# A nanobody against a Marinicauda STAS/SEC14 domain-containing protein

The target, a STAS/SEC14 domain-containing protein from Marinicauda: MSGDIKIMYERATGLVVAKVAGRYEQSEAERQWSQIDLVCKANHTRFILFDARERDYDVDPSLAFAGFVRLAERAVGKTIATVHRDTHRDIGMAGMLAGESVWNEVRFFLDEEAARTWLCREARAGNSEPPAAAAYA

The starting binder, a nanobody of 117 residues: EVQLVESGGGLVQTGGSLRLSCTASGSMKNQVQTGWYRQVPGTQYELVAGIKNQDKSIYEDSVKGRFTISRDNAKNTLYLQMNSLKPEDTGMYYCAGVTNFSNAQSWGQGTQVTVSS

This is the structural model for those sequences.
């Protein structure tokens, strides 16, 4: 089972942009988030746009929630905007709750432009101070 | 099965107040994280206020000083007192919670808050 990921650092915005496609699978997603973390470290940024609109989620969010927490643990200290299709609203909400459970700053969006606007605002404001909870987890 | 039912939303003028309630049916005990989330008009979902580690209140920056979250465990109810409301507070408000024993989560259907100029 393959999930595709494209990760890039956008020099103009300071964002790591990760776009995922294909079927959701837990161990693959954990590897993908480890790759995202490495790109963040290499570019000295904690700001992630995670675009999952092309990912096929065929899981019950309640049953997958523990796995989402493990993904969020790969993103400790990060500020994350997730983008999902409206038909995956429950997945987006579960991911946001999972991130909050480990003190990540996560917002869920249905629109990429709104997600980018928020992240760029946070990057300008937050370059001098990380999220308080994520600084210690 | 746990259901969360939000109530207390409505139409209010700028500067007004609302109190949201979230009542659980079924077993909501041992929630280690509970909070209010909102979808602002358009595309965005964000945490508004939460209670973590059973007693630590956290707030989104734009609502600090205006909103107060509280919980009544005897009534299995979470409250959000919203004062000095602004048009940008308009949105659908959801109650959500997480238990630490199974990492189970739940959220309700939402209650609409509309703040007019």
């Amino acid at each position: 089972m393959s999930g595709d990921i494209k990760i890039m650092y956008e020099r103009a915005t300071g964002l790591v942009v990760a776009k995922v496609a294909g079927r959701y699978e837990q161990s693959e997603a954990e590897r993908q988030w480890s790759q995202i973390d490495l790109v963040c470290k290499a570019n000295h940024t904690r700001f992630i746009l995670f675009d999952a609109r092309e990912r096929d989620y065929d899981v019950d969010p309640s049953l997958a929630f523990a796995g989402f927490v493990r993904l969020a643990e790969r993103a400790v200290g990060k500020t994350i905007a997730t983008v999902h299709r409206d038909t995956h609203r429950d997945i987006g909400m579960a991911g946001m709750l999972a991130g909050e459970s480990v003190w990540n700053e996560v917002r869920f969006f249905l629109d990429e432009e709104a997600a980018r606007t928020w992240l760029c605002r946070e990057a300008r404001a937050g370059n001098s101070e990380p999220p308080a909870a994520a600084a210690y987890a | 099965e746990v259901q969360l039912v939000e109530s207390g939303g409505g139409l209010v003028q700028t500067g007004g107040s609302l109190r949201l309630s979230c009542t659980a049916s079924g077993s909501m005990k041992n929630q280690v994280q509970t909070g209010w989330y909102r979808q602002v008009p358009g595309t965005q979902y964000e945490l508004v206020a939460g209670i973590k580690n059973q007693d630590k209140s956290i707030y989104e920056d734009s609502v600090k000083g205006r909103f107060t979250i509280s919980r009544d465990n005897a009534k299995n109810t979470l409250y959000l007192q919203m004062n000095s409301l602004k048009p940008e507070d308009t949105g659908m408000y959801y109650c959500a919670g997480v238990t630490n024993f199974s990492n189970a989560q739940s959220w309700g259907q939402g209650t609409q808050v509309t703040v007019s100029s």

Residues are numbered sequentially along each chain, without an antibody numbering scheme. All structures, and the binding outcomes judged from them, were computed rather than measured.

The site combined a largely hydrophobic helical surface, including target Phe65, Met93, Met96 and Leu97, with Glu100 at its rim and a neighbouring strand. The binder's framework did much of the work. Its Tyr37, Tyr45 and Trp107 lay against the helical surface, its Thr43 and Tyr45 paired backbones with target Leu110 and Phe108, and its Glu46 and Glu60 formed salt bridges with target Arg107. Each mutant was built on the running best, initially the starting design.

## CDR2 and CDR3 at the rim

The first edit was K52F, in CDR2, where the lysine had hydrogen-bonded to the backbone of target Glu100 and rested against target Trp103. On this prediction, K52F would make binding weaker. The mutant could not be placed reliably on the target and was set aside. Phenylalanine's side chain cannot donate a hydrogen bond, so a polar anchor was probably lost.

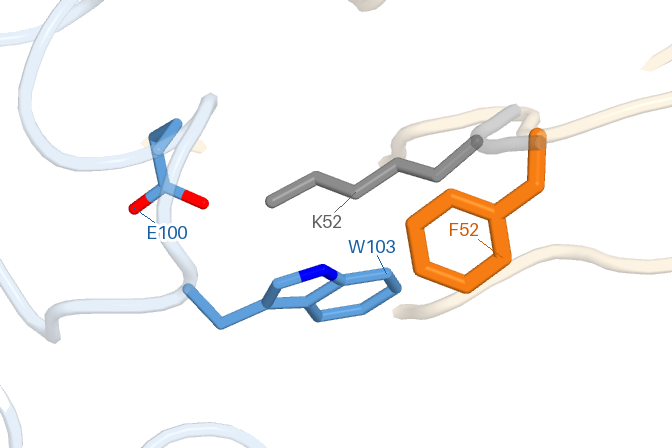
K52F is laid onto the earlier design's pose near target Glu100 and Trp103, with the old side chain gray, the new one orange and target residues blue. Throughout, dashed lines are the polar contacts of just the one model drawn; the description keeps to bonds found in a majority of the models.

N103G removed a CDR3 side chain that had touched target Phe65 and Ala66. Introducing it left the predicted affinity about unchanged, and it was not kept. Glycine only grazed target Phe65, suggesting that the polar asparagine had gained little from these nonpolar neighbours.

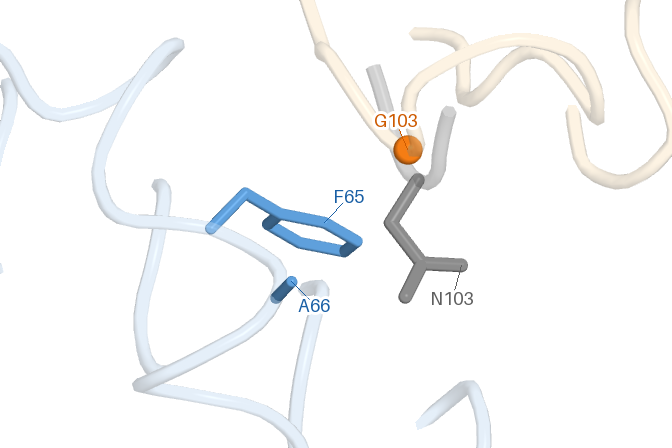
N103G is shown with target Phe65 and Ala66.

K52R put another cation in place of the lysine beside target Glu100 and Trp103. This mutant's modelled binding paralleled the running best, which stayed in place. Arginine formed a salt bridge with target Glu100, replacing the lysine's contacts. Binder Tyr37 also met that glutamate, while binder Thr43 traded packing against target Leu110 and Asp111 for Ala114. Either long, positive side chain seemed to suit this acidic rim.

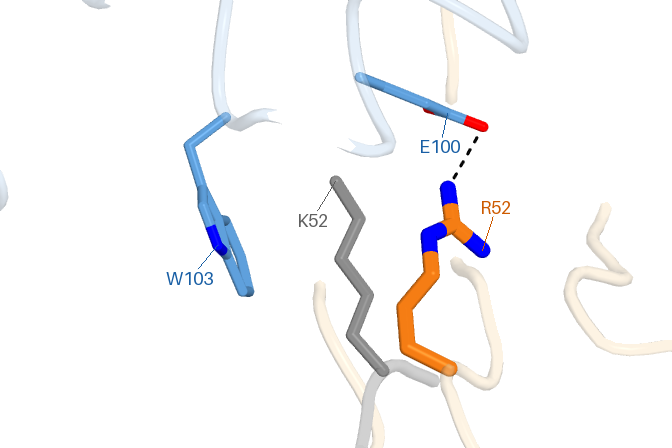
K52R is shown with target Glu100 and Trp103.

N53F/N103D changed a CDR2 asparagine with no lasting target contact and the CDR3 asparagine beside target Phe65 and Ala66. The pair did not appreciably alter the computed affinity and was not retained. Binder Phe53 found no steady partner, and binder Asp103 merely brushed target Phe65. Both positions appeared to contribute little.

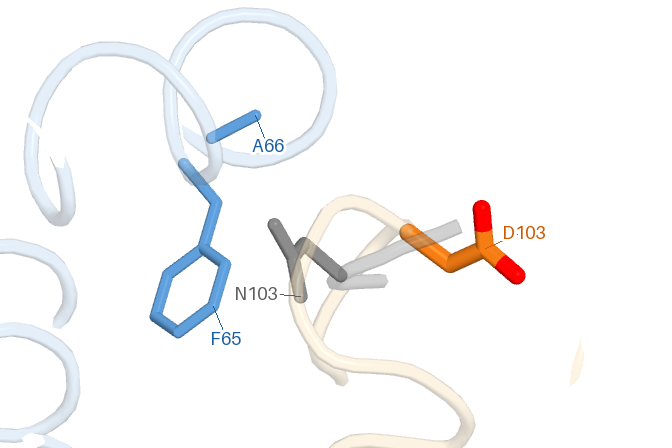
N103D is shown with target Phe65 and Ala66.

## Around target Phe65, Leu97 and Trp103

V98L/Q105F enlarged two CDR3 residues: Val98, which had touched target Phe65, and Gln105, which had touched target Leu97. The pair left the binder's predicted hold looser than that of the running best and was dropped. No dependable bound arrangement emerged. Crowding against the helices was one possible cause, but this mutant could not separate the two edits.

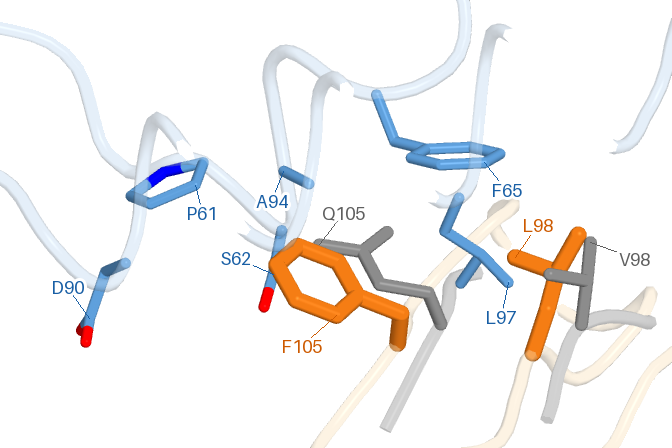
Q105F and V98L are shown with target Pro61, Ser62, Phe65, Asp90, Ala94 and Leu97.

N53Q lengthened the CDR2 amide that had made no consistent contact with the target. The calculation placed it about level with the running best, so asparagine stayed. Glutamine likewise engaged nothing steadily, as would be expected of a position outside the interface.

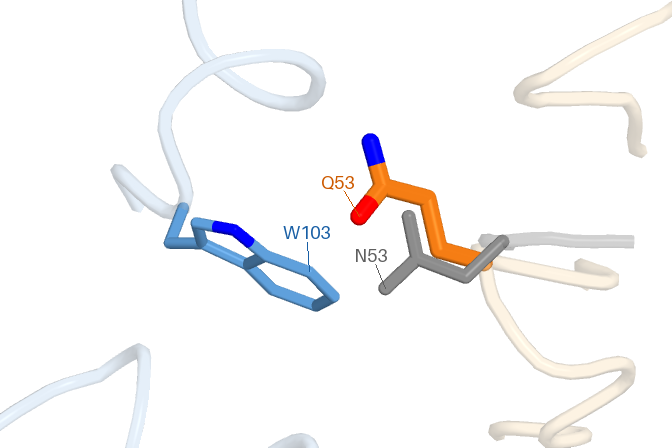
N53Q is shown with target Trp103.

K52F/N103G combined two earlier edits, replacing the lysine beside target Glu100 and Trp103 and the asparagine beside target Phe65 and Ala66. By this prediction, the pair would weaken binding, and it was discarded. The binder's placement was uncertain. Since N103G alone had been neutral and K52F alone unfavourable, loss of the lysine was the likelier cause.

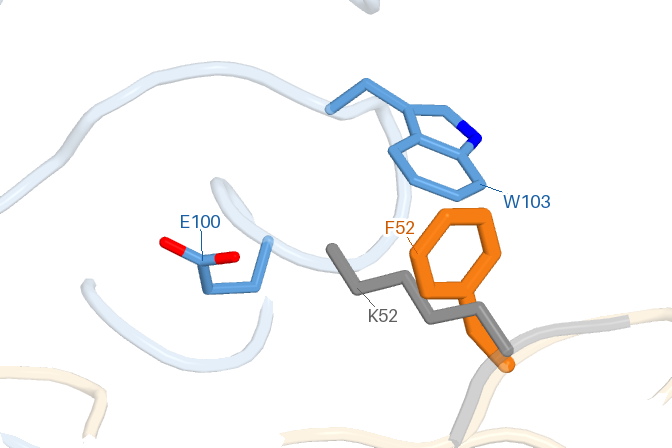
K52F is laid onto the earlier design's pose near target Glu100 and Trp103.

A96M replaced the alanine at the base of CDR3, which had sat against target Leu97. Introducing it decreased the expected affinity, so alanine was kept. The modelling settled on no convincing complex. Although methionine is chemically compatible with leucine, there was probably too little room for its longer side chain.

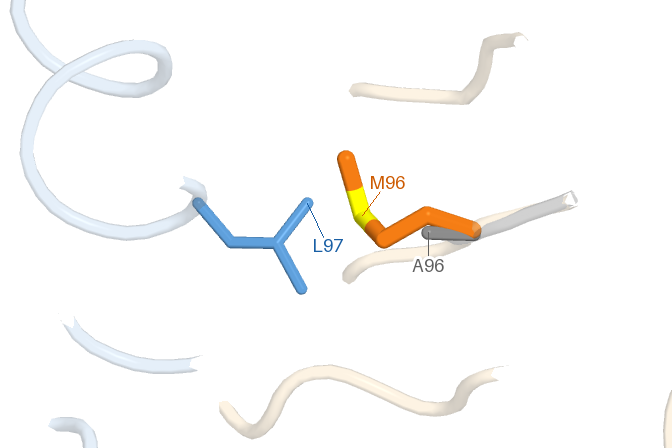
A96M is laid onto the earlier design's pose near target Leu97.

## CDR1, CDR3 and the helical surface

V32K/Q105F changed a CDR1 valine without a stable target contact and the CDR3 glutamine that had touched target Leu97. This mutant's predicted binding far outperformed the running best, and both edits were carried forward. Binder Phe105 spread across target Pro61, Ser62, Phe65, Met93, Ala94 and Leu97, and binder Tyr37 gained packing against target Glu100. Binder Lys32 had no steady partner.

The contacts suggested that the ring filled a hydrophobic hollow between helices, although neither edit was tested alone. They also cast suspicion on V98L, or its combination with the ring, in the earlier pair.

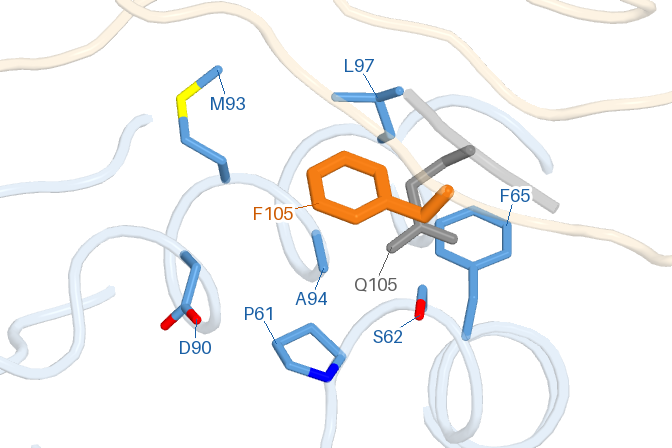
Q105F is shown with target Pro61, Ser62, Phe65, Asp90, Met93, Ala94 and Leu97.

F105Y added a hydroxyl to the ring lying among target Phe65, Met93, Leu97 and their neighbours. The change sharply decreased the computed affinity and was rejected. Tyrosine touched the same residues, and its backbone hydrogen-bonded to target Ser62. Elsewhere, binder Tyr45 lost contact with target Leu110, and binder Tyr94 lost a hydrogen bond to target Arg89. The local contacts did not explain so large a drop, though burying a hydroxyl without a partner may have been costly.

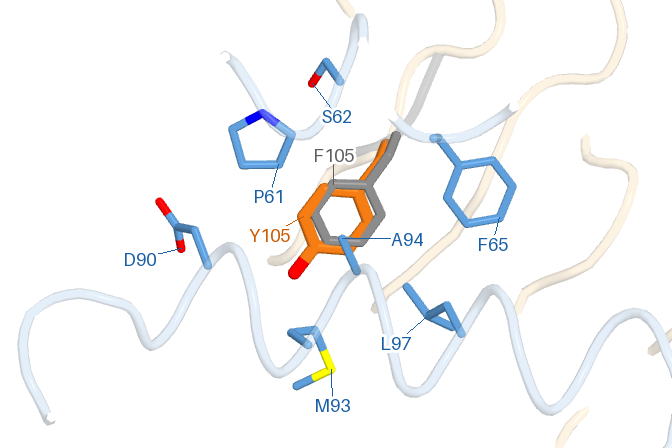
F105Y is shown with target Pro61, Ser62, Phe65, Asp90, Met93, Ala94 and Leu97.

Q33N/V98I shortened CDR1 Gln33, which in the running best hydrogen-bonded to target Glu100 and the backbone of target Leu97, and enlarged binder Val98 beside target Phe65. The pair left the modelled hold much looser and was not kept. Binder Asn33 only skimmed target Ser101, while binder Ile98 touched target Phe65 and Leu97. Binder Phe105 lost target Pro61 but gained a backbone hydrogen bond to target Ser62. The shorter amide probably could not reach its partners, and isoleucine may have nudged the ring; either could have mattered.

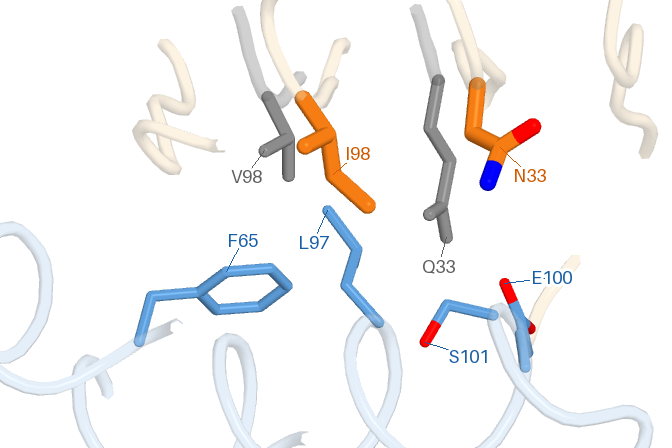
V98I and Q33N are shown with target Phe65, Leu97, Glu100 and Ser101.

K52L/F105Y replaced the lysine bonded to the backbone of target Glu100 and the phenylalanine between the target's helices. The prediction placed this mutant far below the running best, which was retained. It yielded no trustworthy binding geometry. F105Y alone had already been very unfavourable, so leucine's share was unknown, although its side chain could not have kept the lysine's hydrogen bond.

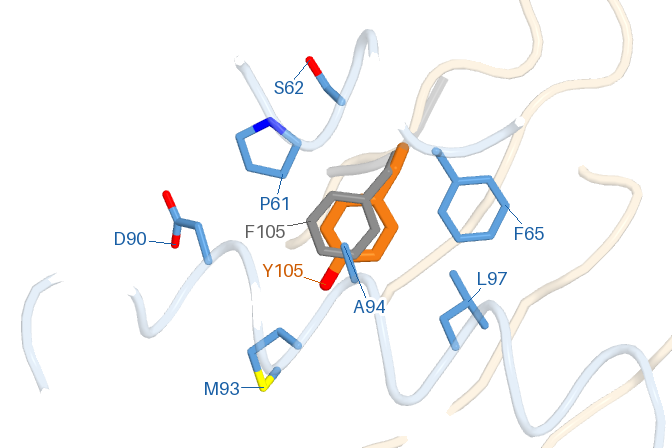
F105Y is shown among target Pro61, Ser62, Phe65, Asp90, Met93, Ala94 and Leu97.

F105L put a smaller, aliphatic side chain in place of the ring that spanned the two target helices. On this prediction, F105L would make binding much weaker, so phenylalanine stayed. Leucine still touched target Ser62, Phe65, Ala94 and Leu97, but missed Pro61 and Met93. The wider interface shifted too: binder Gln39 and Ile58 gained contacts with target Arg89 and Trp103, while binder Tyr37, Tyr45 and Tyr94 lost interactions with target Glu100, Leu110 and Arg89, respectively. Taken with F105Y, this suggested that the hollow needed both the reach of a ring and a nonpolar tip.

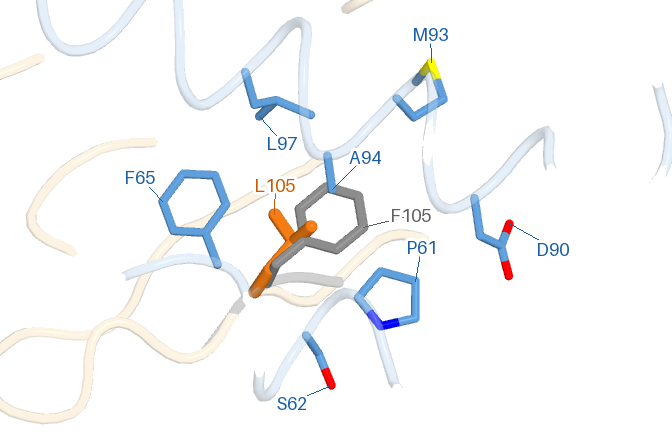
F105L is shown with target Pro61, Ser62, Phe65, Asp90, Met93, Ala94 and Leu97.

## The surroundings of target Glu100

Q33L/G97V replaced the glutamine bonded to target Leu97 and Glu100, along with a CDR3 glycine in faint contact with target Leu97. Introducing the pair greatly decreased the predicted affinity, and it was dropped. Binder Leu33 scarcely reached the glutamine's partners, and binder Val97 made no lasting contact. Binder Tyr37 lost its hydrogen bond and packing with target Glu100, and binder Tyr45 lost target Leu110. Disruption of the polar network around the glutamate was a plausible cause, but valine might also have distorted CDR3.

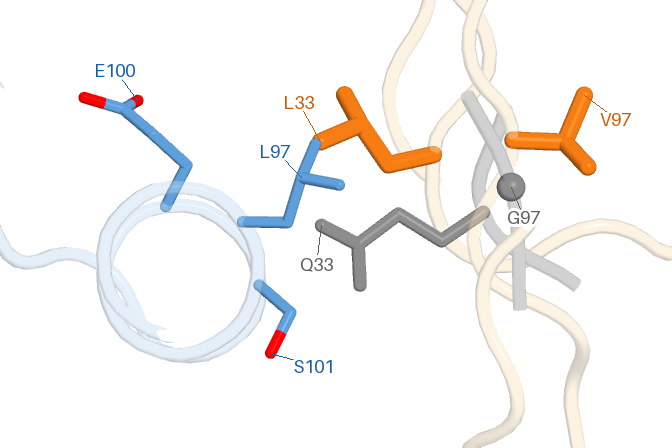
Q33L and G97V are shown with target Leu97, Glu100 and Ser101.

I58K changed a CDR2 isoleucine that had no steady contact with the target. This mutant's computed binding far outperformed the running best, and the edit was kept. Binder Lys58 hydrogen-bonded to the backbones of target Glu100 and Ala134 and lay against Ala134 and Tyr136 in the target's C-terminal loop. Binder Lys52 and Lys56 also met target Tyr136, with Lys56 reaching target Ala137. Meanwhile, binder Phe105 lost target Pro61 and Phe65, and binder Tyr94 lost its bond to target Arg89. The lysine's long chain and terminal amine apparently linked the helical rim to the loop, outweighing those losses.

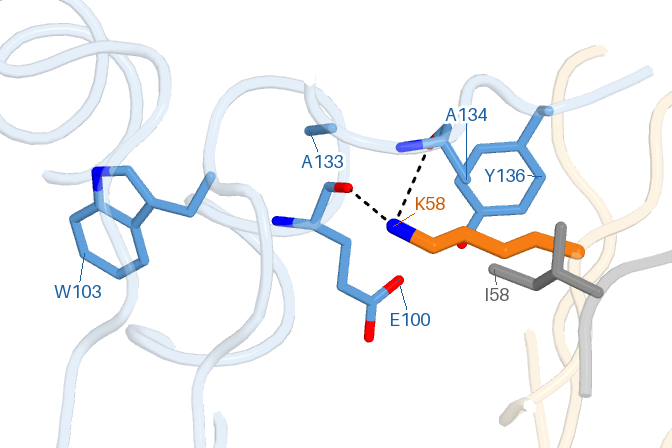
I58K is shown with target Glu100, Trp103, Ala133, Ala134 and Tyr136.

## The whole interface

The best design overall, V32K/I58K/Q105F, was predicted to bind far better than the start, with a confidently modelled interface.

Its sequence: EVQLVESGGGLVQTGGSLRLSCTASGSMKNQKQTGWYRQVPGTQYELVAGIKNQDKSKYEDSVKGRFTISRDNAKNTLYLQMNSLKPEDTGMYYCAGVTNFSNAFSWGQGTQVTVSS

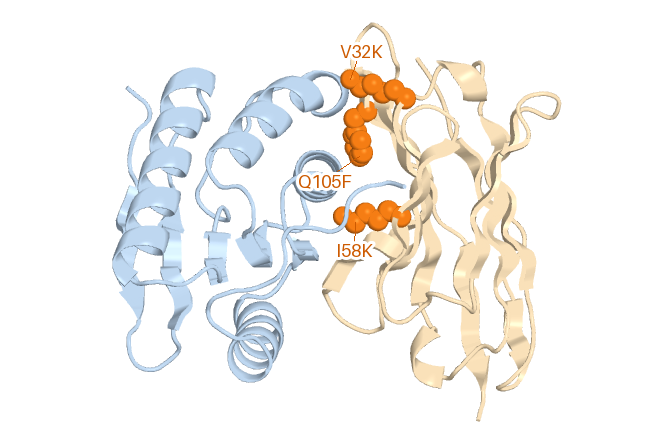
The final complex is shown with the target pale blue, the binder pale orange and the side chains that differ from the start as orange spheres.

The predictions favoured a hydrophobic centre bordered by long hydrogen-bond donors. At binder position 105 they strongly preferred phenylalanine to tyrosine or leucine. Nearby they favoured keeping binder Ala96 small, and possibly Gly97 and Val98, which were changed only in pairs. At the rim they favoured binder Lys58 to reach the target's C-terminal loop, lysine or arginine at 52, and probably glutamine at 33, again on evidence from paired edits.

Binder positions 53 and 103 tolerated the edits tried, and the contribution of binder Lys32 remained unknown. The framework's Tyr37, Thr43, Tyr45, Glu46, Glu60 and Trp107 supplied aromatic packing, backbone pairing and salt bridges in both the starting and final designs, but were never edited. The predictions favoured building on that base while avoiding extra bulk beside target Leu97, a polar tip on the central ring, and hydrophobic replacements for the donors around target Glu100.